# Fitting a nanobody to the end of a helix in an alpha/beta hydrolase

Where a helix ends, backbone carbonyls are left without their usual hydrogen-bond partners. A binder that covers them displaces water and has to offer something in return. The site on this target, an alpha/beta hydrolase from Actinomadura, poses that problem: it spans a helix end and the neighbouring loops and strand, mixing polar groups with hydrophobic side chains.

Target sequence: MSRLRLFRHTVPLMLVAAMVAVAPPARAGTNVHEGSIDGAPYRVEVPSHWNGTLLLWSHGAYSLEFPAPSEIALTNHPATKQWLLDHGYALAASQYRTARGWGVVESGLKDQIGLLDWFTANIGKPRRTISAGASAGGLVAALCVRLRWDTRG

Starting nanobody: QVQLVESGGGLVQAGGSLRLSCAASGRNTRKYPFGWFRQAPGKEREIVGAIGRDGSATYYADSVRGRVTISRDYAQNTVYLQMNSLKPEDTAVYYCAALGEKPYYSFIDPESYDYWGQGTQVTVSS

Here is the predicted structure of the unmutated complex.
């Protein structure tokens, strides 16, 4: 049972609090999980000092002219990814069962919800989930919020 | 509502191997991620590793990484900790624990665990 409490970044104070950990004891490695759920590949990265916030990243439609990327993007940029991990954010993204062409919104919605359910069952229940995405993935992200937004407190 | 019983502890020579078992009983024991923790004399309890509900996610502490493996047997409702290349520093009481249903939890956080076994002693001699 997943809880999407917030549509976007809602607590600037959390970022400030994470930055106060300027004297990191040991930047312990990130716990990385890769696999497939119902045929949809996924990647999850959880820092050892998880701050309780999960970012669920929804990619947009990939071109039919080229192979879909083999790397599963967890943010829009690698520097953003590392900054978020350094500040204790867990990151998750499905590549979807249909990552290319017309089916990306339908498949993306289903597969991102499934990934969120997997995370709660196997890793932890976040205090807060941020749903974000680019292009058609922005629509996936918004629909995930609508379907999972604070469903039962 | 969940009861956990550890077994398999004992005395072992450095470099040896040992498999700990955690028999789980009670309602809905298959729903929980499980963790293995240890506490050496005079030290705080520390995580050794954890395994998710369906076994697809694991975590291992840096001090044991590469030397231990956690697995689950759903038919026997048992969680295992296989420890290899044991060192005297691994001497501790080892505890099995299960996550509960809290509004927030993480399977690597000891405070997230609601159910604990009584512990089993592991002693590694030089």
């Amino acid at each position: 049972m997943s809880r999407l409490r917030l549509f976007r970044h809602t607590v600037p104070l959390m970022l400030v609090a994470a930055m106060v950990a300027v004297a990191p004891p040991a930047r312990a490695g990130t716990n990385v999980h890769e696999g497939s759920i119902d045929g949809a590949p996924y990647r999850v990265e959880v820092p050892s000092h998880w701050n309780g916030t999960l970012l669920l990243w929804s990619h947009g439609a990939y071109s039919l002219e080229f192979p879909a990327p083999s790397e599963i993007a967890l943010t829009n940029h690698p520097a953003t990814k590392q900054w978020l991990l350094d500040h204790g954010y867990a990151l998750a993204a499905s590549q979807y069962r249909t990552a290319r062409g017309w089916g990306v919104v339908e498949s993306g919605l289903k597969d991102q919800i499934g990934l969120l359910d997997w995370f709660t069952a196997n890793i932890g229940k976040p205090r807060r989930t941020i749903s974000a995405g680019a292009s058609a993935g922005g629509l996936v992200a918004a629909l995930c919020v609508r379907l999972r937004w604070d469903t039962r407190g | 509502q969940v009861q956990l019983v550890e077994s398999g502890g004992g005395l072992v020579q450095a470099g040896g191997s040992l498999r700990l078992s955690c028999a789980a009983s009670g309602r809905n024991t298959r729903k929980y991620p499980f963790g293995w923790f240890r506490q050496a004399p005079g030290k705080e309890r520390e995580i050794v590793g954890a395994i998710g509900r369906d076994g697809s996610a694991t975590y291992y502490a840096d001090s044991v990484r590469g030397r231990v493996t956690i697995s689950r047997d759903y038919a026997q409702n048992t969680v295992y900790l296989q420890m290899n290349s044991l060192k005297p520093e691994d001497t501790a009481v080892y505890y099995c624990a299960a996550l509960g249903e809290k509004p927030y939890y993480s399977f690597i956080d000891p405070e997230s665990y609601d159910y604990w076994g009584q512990g089993t002693q592991v002693t590694v001699s030089s």

Numbering runs sequentially along each chain and follows no antibody scheme. All structures and binding outcomes here are computed predictions, not laboratory measurements.

## Step 1. A57E, Y104D and F107V

Problem: Binder Ala57, in CDR2, lies against target His33 and Trp118. In CDR3, Tyr104 touches target Trp50, Gly52, Pro126 and Arg127, while Phe107 rests on target Ile123 and shares a backbone hydrogen bond with it. What do A57E, Y104D and F107V do together?

Solution: Predicted affinity falls sharply, and the starting design stays. No reliable pose emerges. Adding acids while removing aromatic surface may be costly, but no single replacement can be blamed.

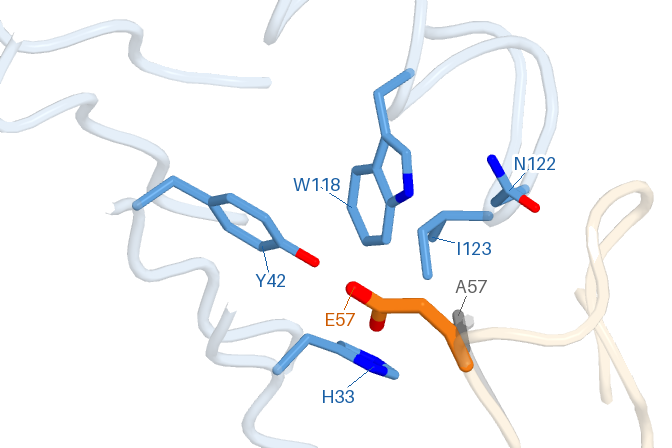
A57E overlaid on the earlier pose, with the old side chain gray, the new one orange, and target residues including His33 and Trp118 blue. In every panel, a dashed line is a polar contact in that particular model; the text counts only contacts that most of the models share.

## Step 2. Y105F

Problem: Binder Tyr105, in CDR3, hydrogen-bonds through its hydroxyl to the backbone of target Thr120. It also covers target Gly124 and Lys125, pairing backbones with the latter. How does Y105F fare?

Solution: The calculation strongly disfavors it, and tyrosine stays. The binder has no dependable placement. Since only the hydroxyl is removed, its bond near the helix end probably matters greatly.

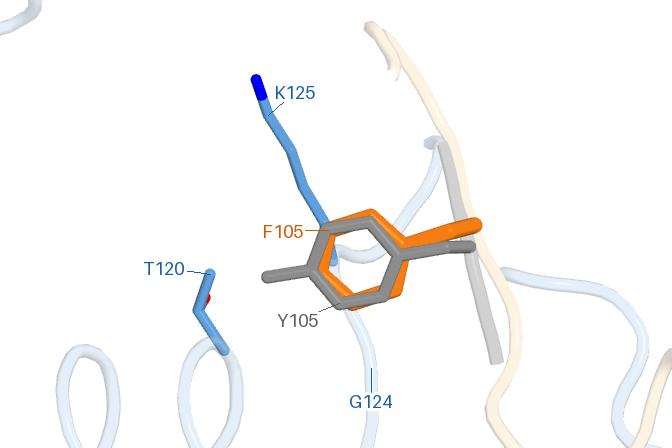
Y105F beside target Thr120, Gly124 and Lys125.

## Step 3. Y59T

Problem: Binder Tyr59, in CDR2, leans on Asn31 in a target strand. What follows from Y59T, which puts a hydroxyl on a shorter side chain?

Solution: The modelled interaction gets much weaker, and the replacement is dropped. The pose is uncertain, but threonine plausibly cannot reach the surface that the ring covers.

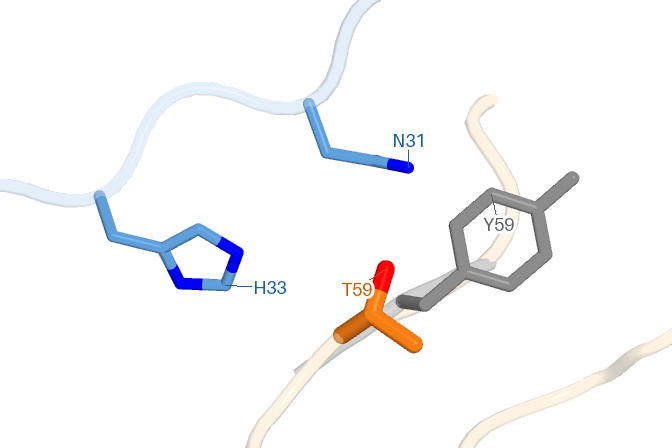
Y59T with target Asn31 and His33.

## Step 4. D54I, L99V and S106N

Problem: Binder Asp54, in CDR2, hydrogen-bonds to target Asn122 through both backbone and side chain. In CDR3, Leu99 has no steady target contact and Ser106 touches target Trp50. What is the effect of D54I, L99V and S106N?

Solution: There is a large fall in predicted affinity, so the starting design stands. The complex cannot be modelled with confidence. Isoleucine cannot make aspartate's side-chain bond, which is one possible cause among these changes.

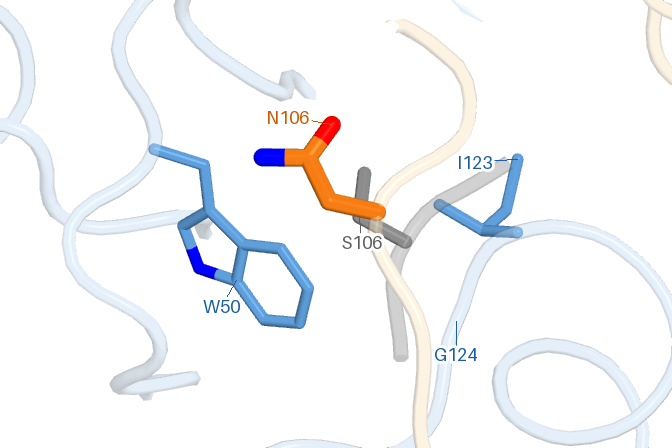
S106N overlaid on the earlier pose, near target Trp50, Ile123 and Gly124.

## Step 5. Y32Q, P103D and F107L

Problem: Binder Tyr32, in CDR1, makes no lasting target contact. In CDR3, Pro103 grazes target Lys125 and Phe107 sits on target Ile123. How do Y32Q, P103D and F107L compare?

Solution: Predicted affinity rises, making this the best design so far. Binder Leu107 keeps the backbone bond and packing with target Ile123 and also touches target Asn122. Binder Gln32 and Asp103 gain no contacts, while Arg53 and Asp54 lose their backbone bonds to target Asn122, as does binder Thr58 to target Asn31. Leucine may fit the helix end better, though its contribution is not isolated.

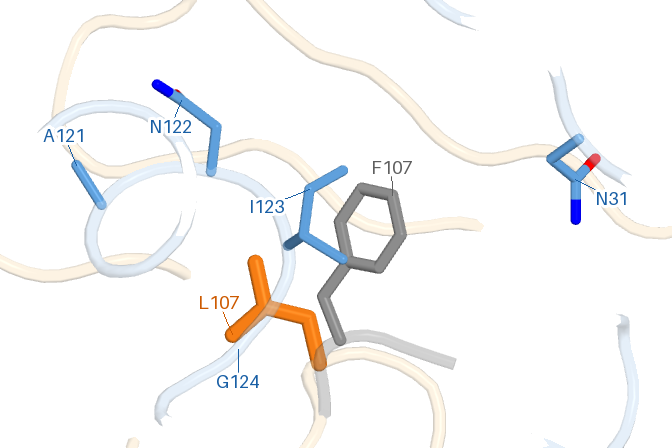
F107L among target Asn31, Asn122 and Ile123.

## Step 6. A57S, D103P and L107V

Problem: Binder Ala57 now lacks a steady contact, Asp103 skims target Lys125, and binder Leu107 covers target Asn122 and Ile123. What comes of A57S, D103P and L107V?

Solution: The modelled interaction is about unchanged, so the step 5 design stays. Binder Ser57 meets target Trp118 and Asn122, and the backbones of binder Arg53 and Asp54 bond to that asparagine again. Binder Val107 holds target Ile123 but loses Asn122, and binder Tyr104 leaves target Pro126. Gains and losses may cancel.

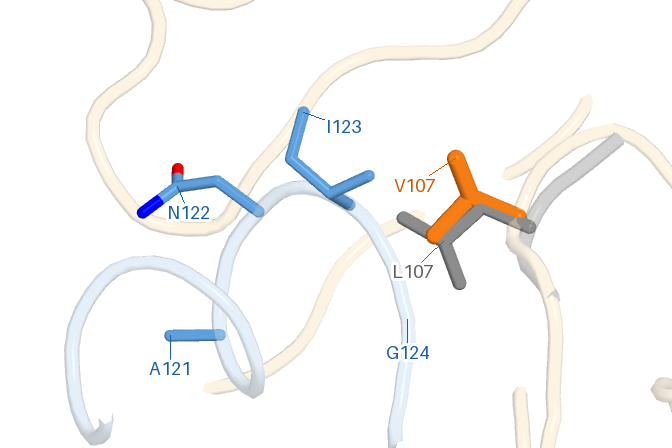
L107V beside target Ala121, Asn122, Ile123 and Gly124.

## Step 7. D103P

Problem: Binder Asp103 makes only glancing contact with target Lys125. What does D103P, restoring the original proline, do alone?

Solution: The calculation favors it, and it is carried forward. Proline touches the lysine just as lightly. Binder Arg53 regains its backbone bond to target Asn122, while binder Tyr104 loses target Pro126. Proline may help by restraining CDR3. The result also suggests that A57S, L107V or both offset this benefit in step 6.

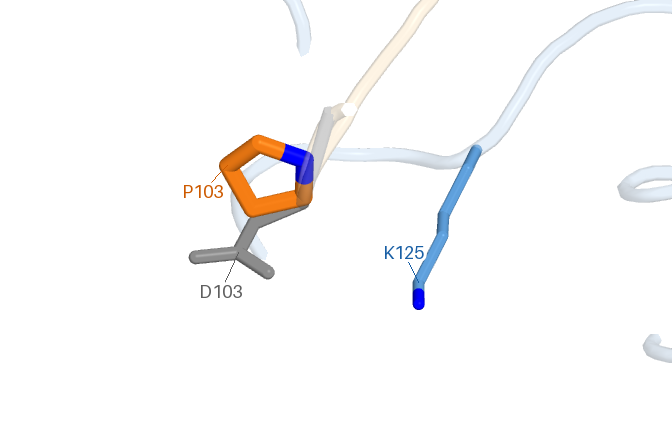
D103P next to target Lys125.

## Step 8. G52T

Problem: The binder's Gly52, in CDR2, brushes target Ala121 and Asn122. What happens when G52T gives it a side chain?

Solution: Predicted affinity falls steeply, and glycine is kept. No trustworthy pose results. A branched side chain may crowd the helix or prevent a loop shape that glycine allows.

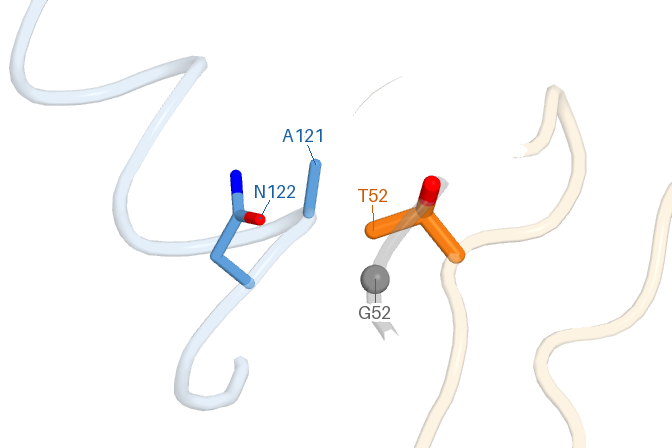
G52T facing target Ala121 and Asn122.

## Step 9. T58N, Y59S and Y105E

Problem: Binder Thr58, in CDR2, now touches target His33, Asn122 and Ile123 and bonds to the Asn122 backbone. Binder Tyr59 meets target Asn31, and binder Tyr105 spans target Thr120, Gly124 and Lys125. How do T58N, Y59S and Y105E fare?

Solution: This combination is heavily disfavored by the calculation and is set aside. Its contacts cannot be assigned reliably. Losing the tyrosines is a likely cause, given steps 2 and 3.

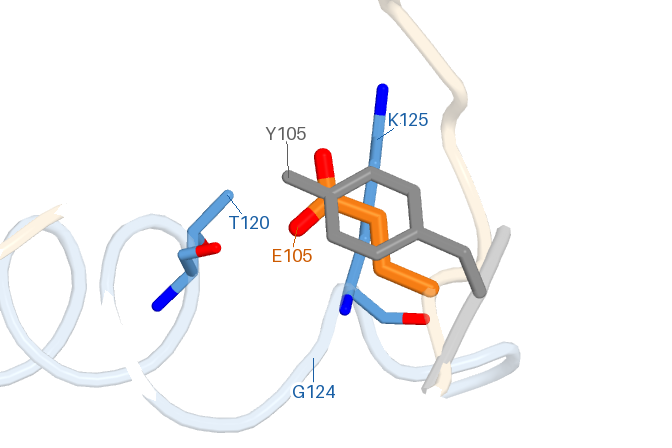
Y105E overlaid on the earlier pose, with target Thr120, Gly124 and Lys125.

## Step 10. Y105A

Problem: Binder Tyr105 lays its ring over target Gly124 and Lys125 and points its hydroxyl at target Thr120. What does trimming it with Y105A do?

Solution: The modelled interaction gets far weaker, so the step 7 design remains. No clear binding arrangement appears. Alanine, like phenylalanine, lacks the hydroxyl, and it presumably gives up the ring's packing too.

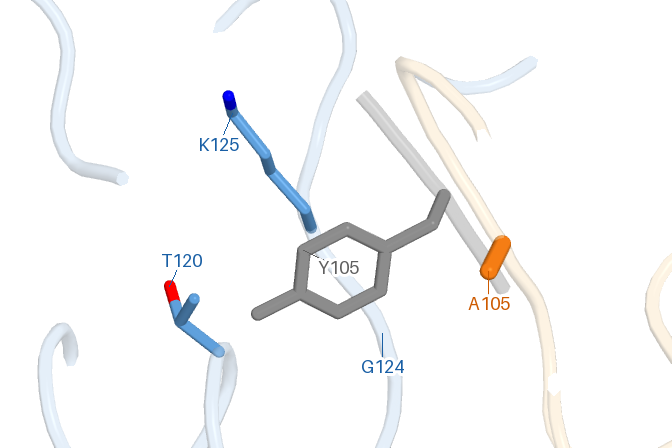
Y105A near target Thr120, Gly124 and Lys125.

## Step 11. Y104W

Problem: Binder Tyr104 now lies against target Arg127 and hydrogen-bonds to it. How does the larger ring of Y104W compare?

Solution: Predicted affinity falls a long way, and tyrosine is retained. The variant's position is unresolved. Tryptophan may be too bulky here, and it cannot accept a hydrogen bond from arginine as a hydroxyl can.

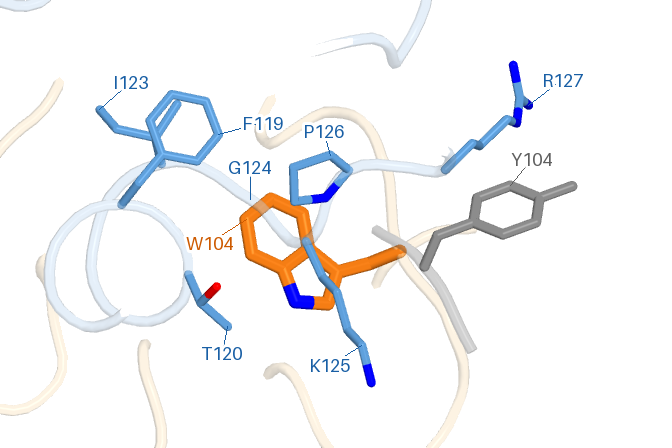
Y104W overlaid on the earlier pose, near target Lys125, Pro126 and Arg127.

## Step 12. Y59D, Y105H and L107F

Problem: Binder Tyr59 contacts target Asn31, binder Tyr105 bonds to target Thr120 and Lys125, and binder Leu107 rests on target Asn122 and Ile123. What results from Y59D, Y105H and L107F?

Solution: A much weaker modelled interaction rules out this set. There is no convincing pose. Histidine can donate a hydrogen bond but may be too short to stand in for tyrosine, and the other replacements could contribute as well.

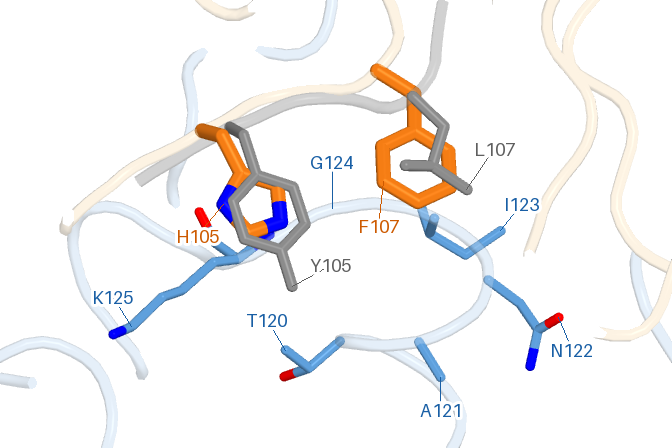
Y105H and L107F along target Thr120 to Lys125.

## Step 13. D54L, Y59Q and Y104W

Problem: Binder Asp54 now lightly touches target Trp118 and Asn122, while binder Tyr59 and Tyr104 meet target Asn31 and Arg127 respectively. What do D54L, Y59Q and Y104W do?

Solution: The calculation disfavors them by a wide margin, and none is kept. The docking is uncertain. Y104W could suffice as the cause, given step 11, so little is learned about the others.

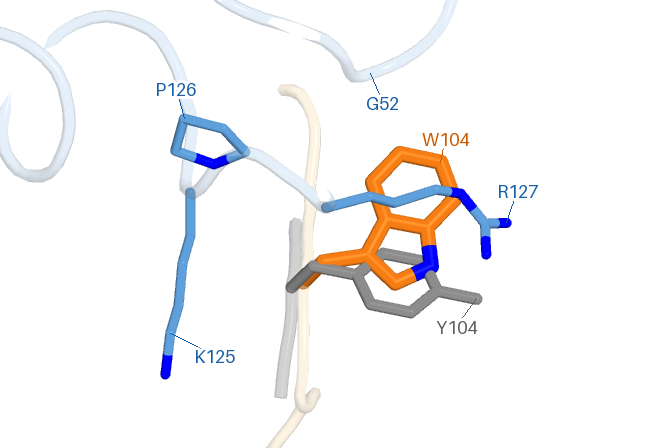
Y104W with target Gly52, Lys125, Pro126 and Arg127.

## Step 14. T58V, Y104T and Y105N

Problem: The hydroxyls of binder Thr58, Tyr104 and Tyr105 bond to target Asn122, Arg127 and Thr120 respectively. Where do T58V, Y104T and Y105N lead?

Solution: Predicted affinity falls greatly, leaving the best design so far unchanged. The binder finds no well-defined position. Valine has no hydroxyl, and threonine and asparagine lack tyrosine's reach, so several bonds may fail together.

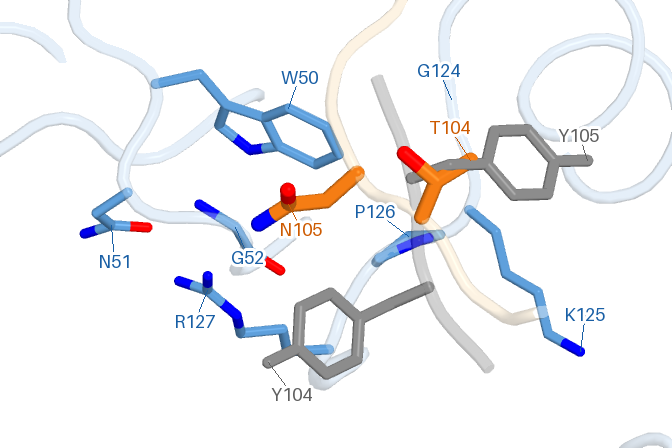
Y105N and Y104T overlaid on the earlier pose, near target Trp50, Lys125 and Arg127.

## Step 15. R53W

Problem: Binder Arg53, in CDR2, presses on target Ala121 and bonds through its backbone to target Ala121 and Asn122. What does R53W change?

Solution: The modelled interaction gets weaker, and arginine stays. Tryptophan keeps the same contacts, so these do not explain the result. Nearby, binder Ser56 gains a bond to target Trp118, and binder Ala57 meets target Trp118 and Asn122. Binder Thr58 loses its hold on target Asn122, but whether this shift is responsible is unclear.

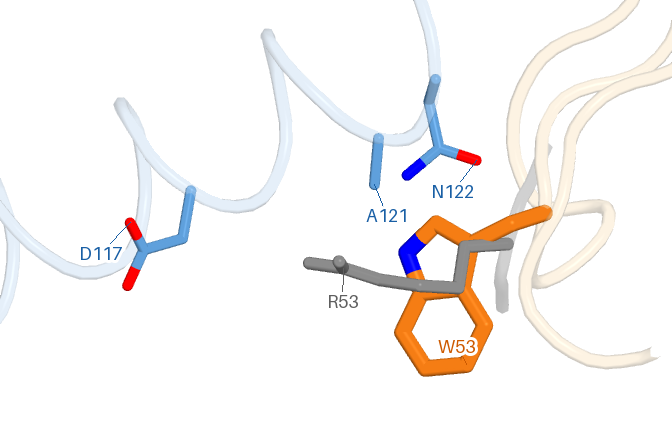
R53W beside target Asp117, Ala121 and Asn122.

## Step 16. L107R

Problem: Binder Leu107 lies on target Asn122 and Ile123 and pairs backbones with the isoleucine. What happens when L107R brings in a long, charged side chain?

Solution: Predicted affinity rises, and this becomes the best design so far. Arg107 keeps leucine's contacts and adds hydrogen bonds to target Asn31 and the backbone of target Asn122. Binder Pro33 and Asp54 now lie against that same Asn122, with Pro33 also touching target Ala121, while binder Thr58 releases target Asn122. Arginine's hydrocarbon stem probably preserves the packing while its tip links the helix end to the strand.

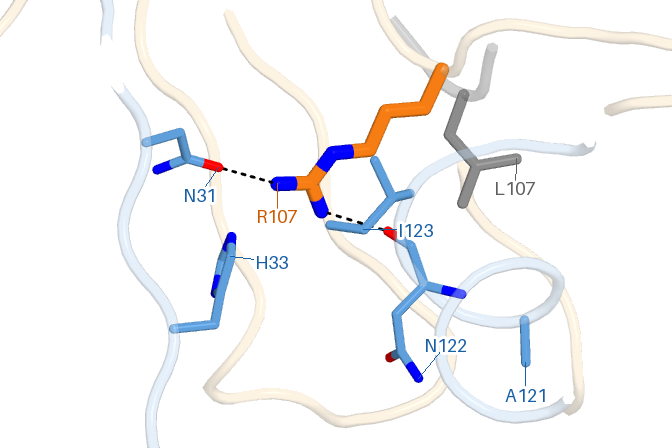
L107R among target Asn31, His33, Asn122 and Ile123.

## Step 17. S106N

Problem: Binder Ser106 sits against target Trp50. What does S106N do by itself?

Solution: Predicted affinity holds roughly level, so serine remains. Asparagine touches the same tryptophan, and its amide apparently adds little. This points toward D54I or L99V as the trouble in step 4, although the surrounding design has since changed.

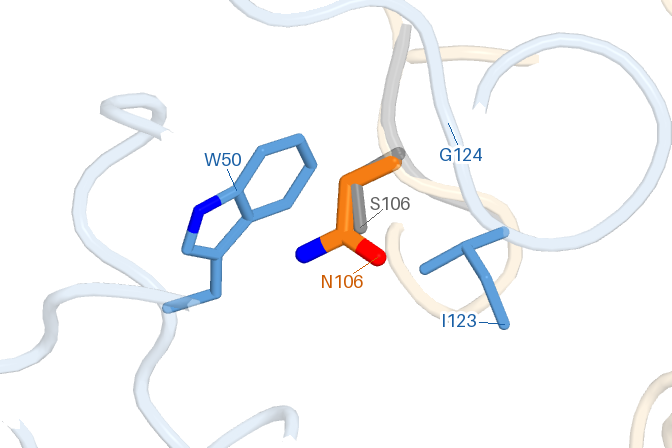
S106N with target Trp50, Ile123 and Gly124.

## Step 18. T58S

Problem: Binder Thr58 now bonds through its backbone to target Asn31. What is the effect of T58S, which removes a methyl group?

Solution: The replacement is disfavored by the calculation, and threonine stays. Serine only grazes target Asn31 and His33. Binder Tyr59 loses its packing on target Asn31, as does binder Arg107 on target Asn122. New contacts from binder Asp54, Ala57 and Tyr105, to target Asn122, Trp118 and Thr120 respectively, seem not to compensate. Threonine's branching may keep CDR2 aligned with the target strand.

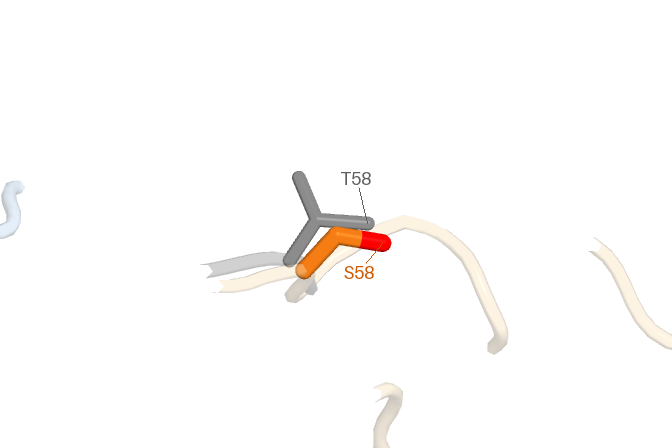
T58S, with no target residue close enough to be drawn.

## What this target wants from a binder

The best design overall comes from step 16. It differs from the start by Y32Q and F107R, its predicted affinity is far higher, and its interface is modelled with confidence. Y32Q is never tested alone, so its contribution is unknown.

Final sequence: QVQLVESGGGLVQAGGSLRLSCAASGRNTRKQPFGWFRQAPGKEREIVGAIGRDGSATYYADSVRGRVTISRDYAQNTVYLQMNSLKPEDTAVYYCAALGEKPYYSRIDPESYDYWGQGTQVTVSS

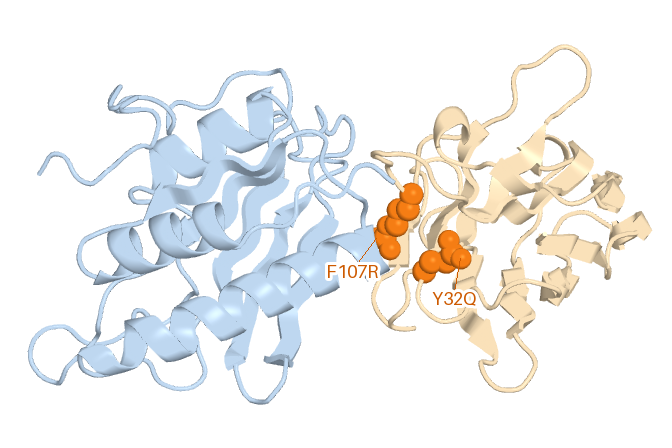
The whole final complex, with the target pale blue, the binder pale orange, and the Y32Q and F107R side chains as orange spheres.

The predictions favor a binder that satisfies the backbone around the helix end while packing against it. In CDR3, that means tyrosine at 105, reaching target Thr120 with its hydroxyl, and arginine at 107, covering target Ile123 while bonding to target Asn122 and Asn31. Tyrosine at binder position 104 suits target Arg127, proline is preferred to aspartate at binder position 103, and 106 accepts serine or asparagine.

In CDR2, the predictions favor a tiny Gly52, Arg53 against the helix, and a branched Thr58 and aromatic Tyr59 against the strand. Binder Asp54 adds hydrogen bonds to target Trp118 and Asn122, though it is never replaced alone. The calculations argue against a branched side chain at binder position 52, tryptophan at 53 or 104, shortening 58 or 59, and removing the hydroxyl at 105.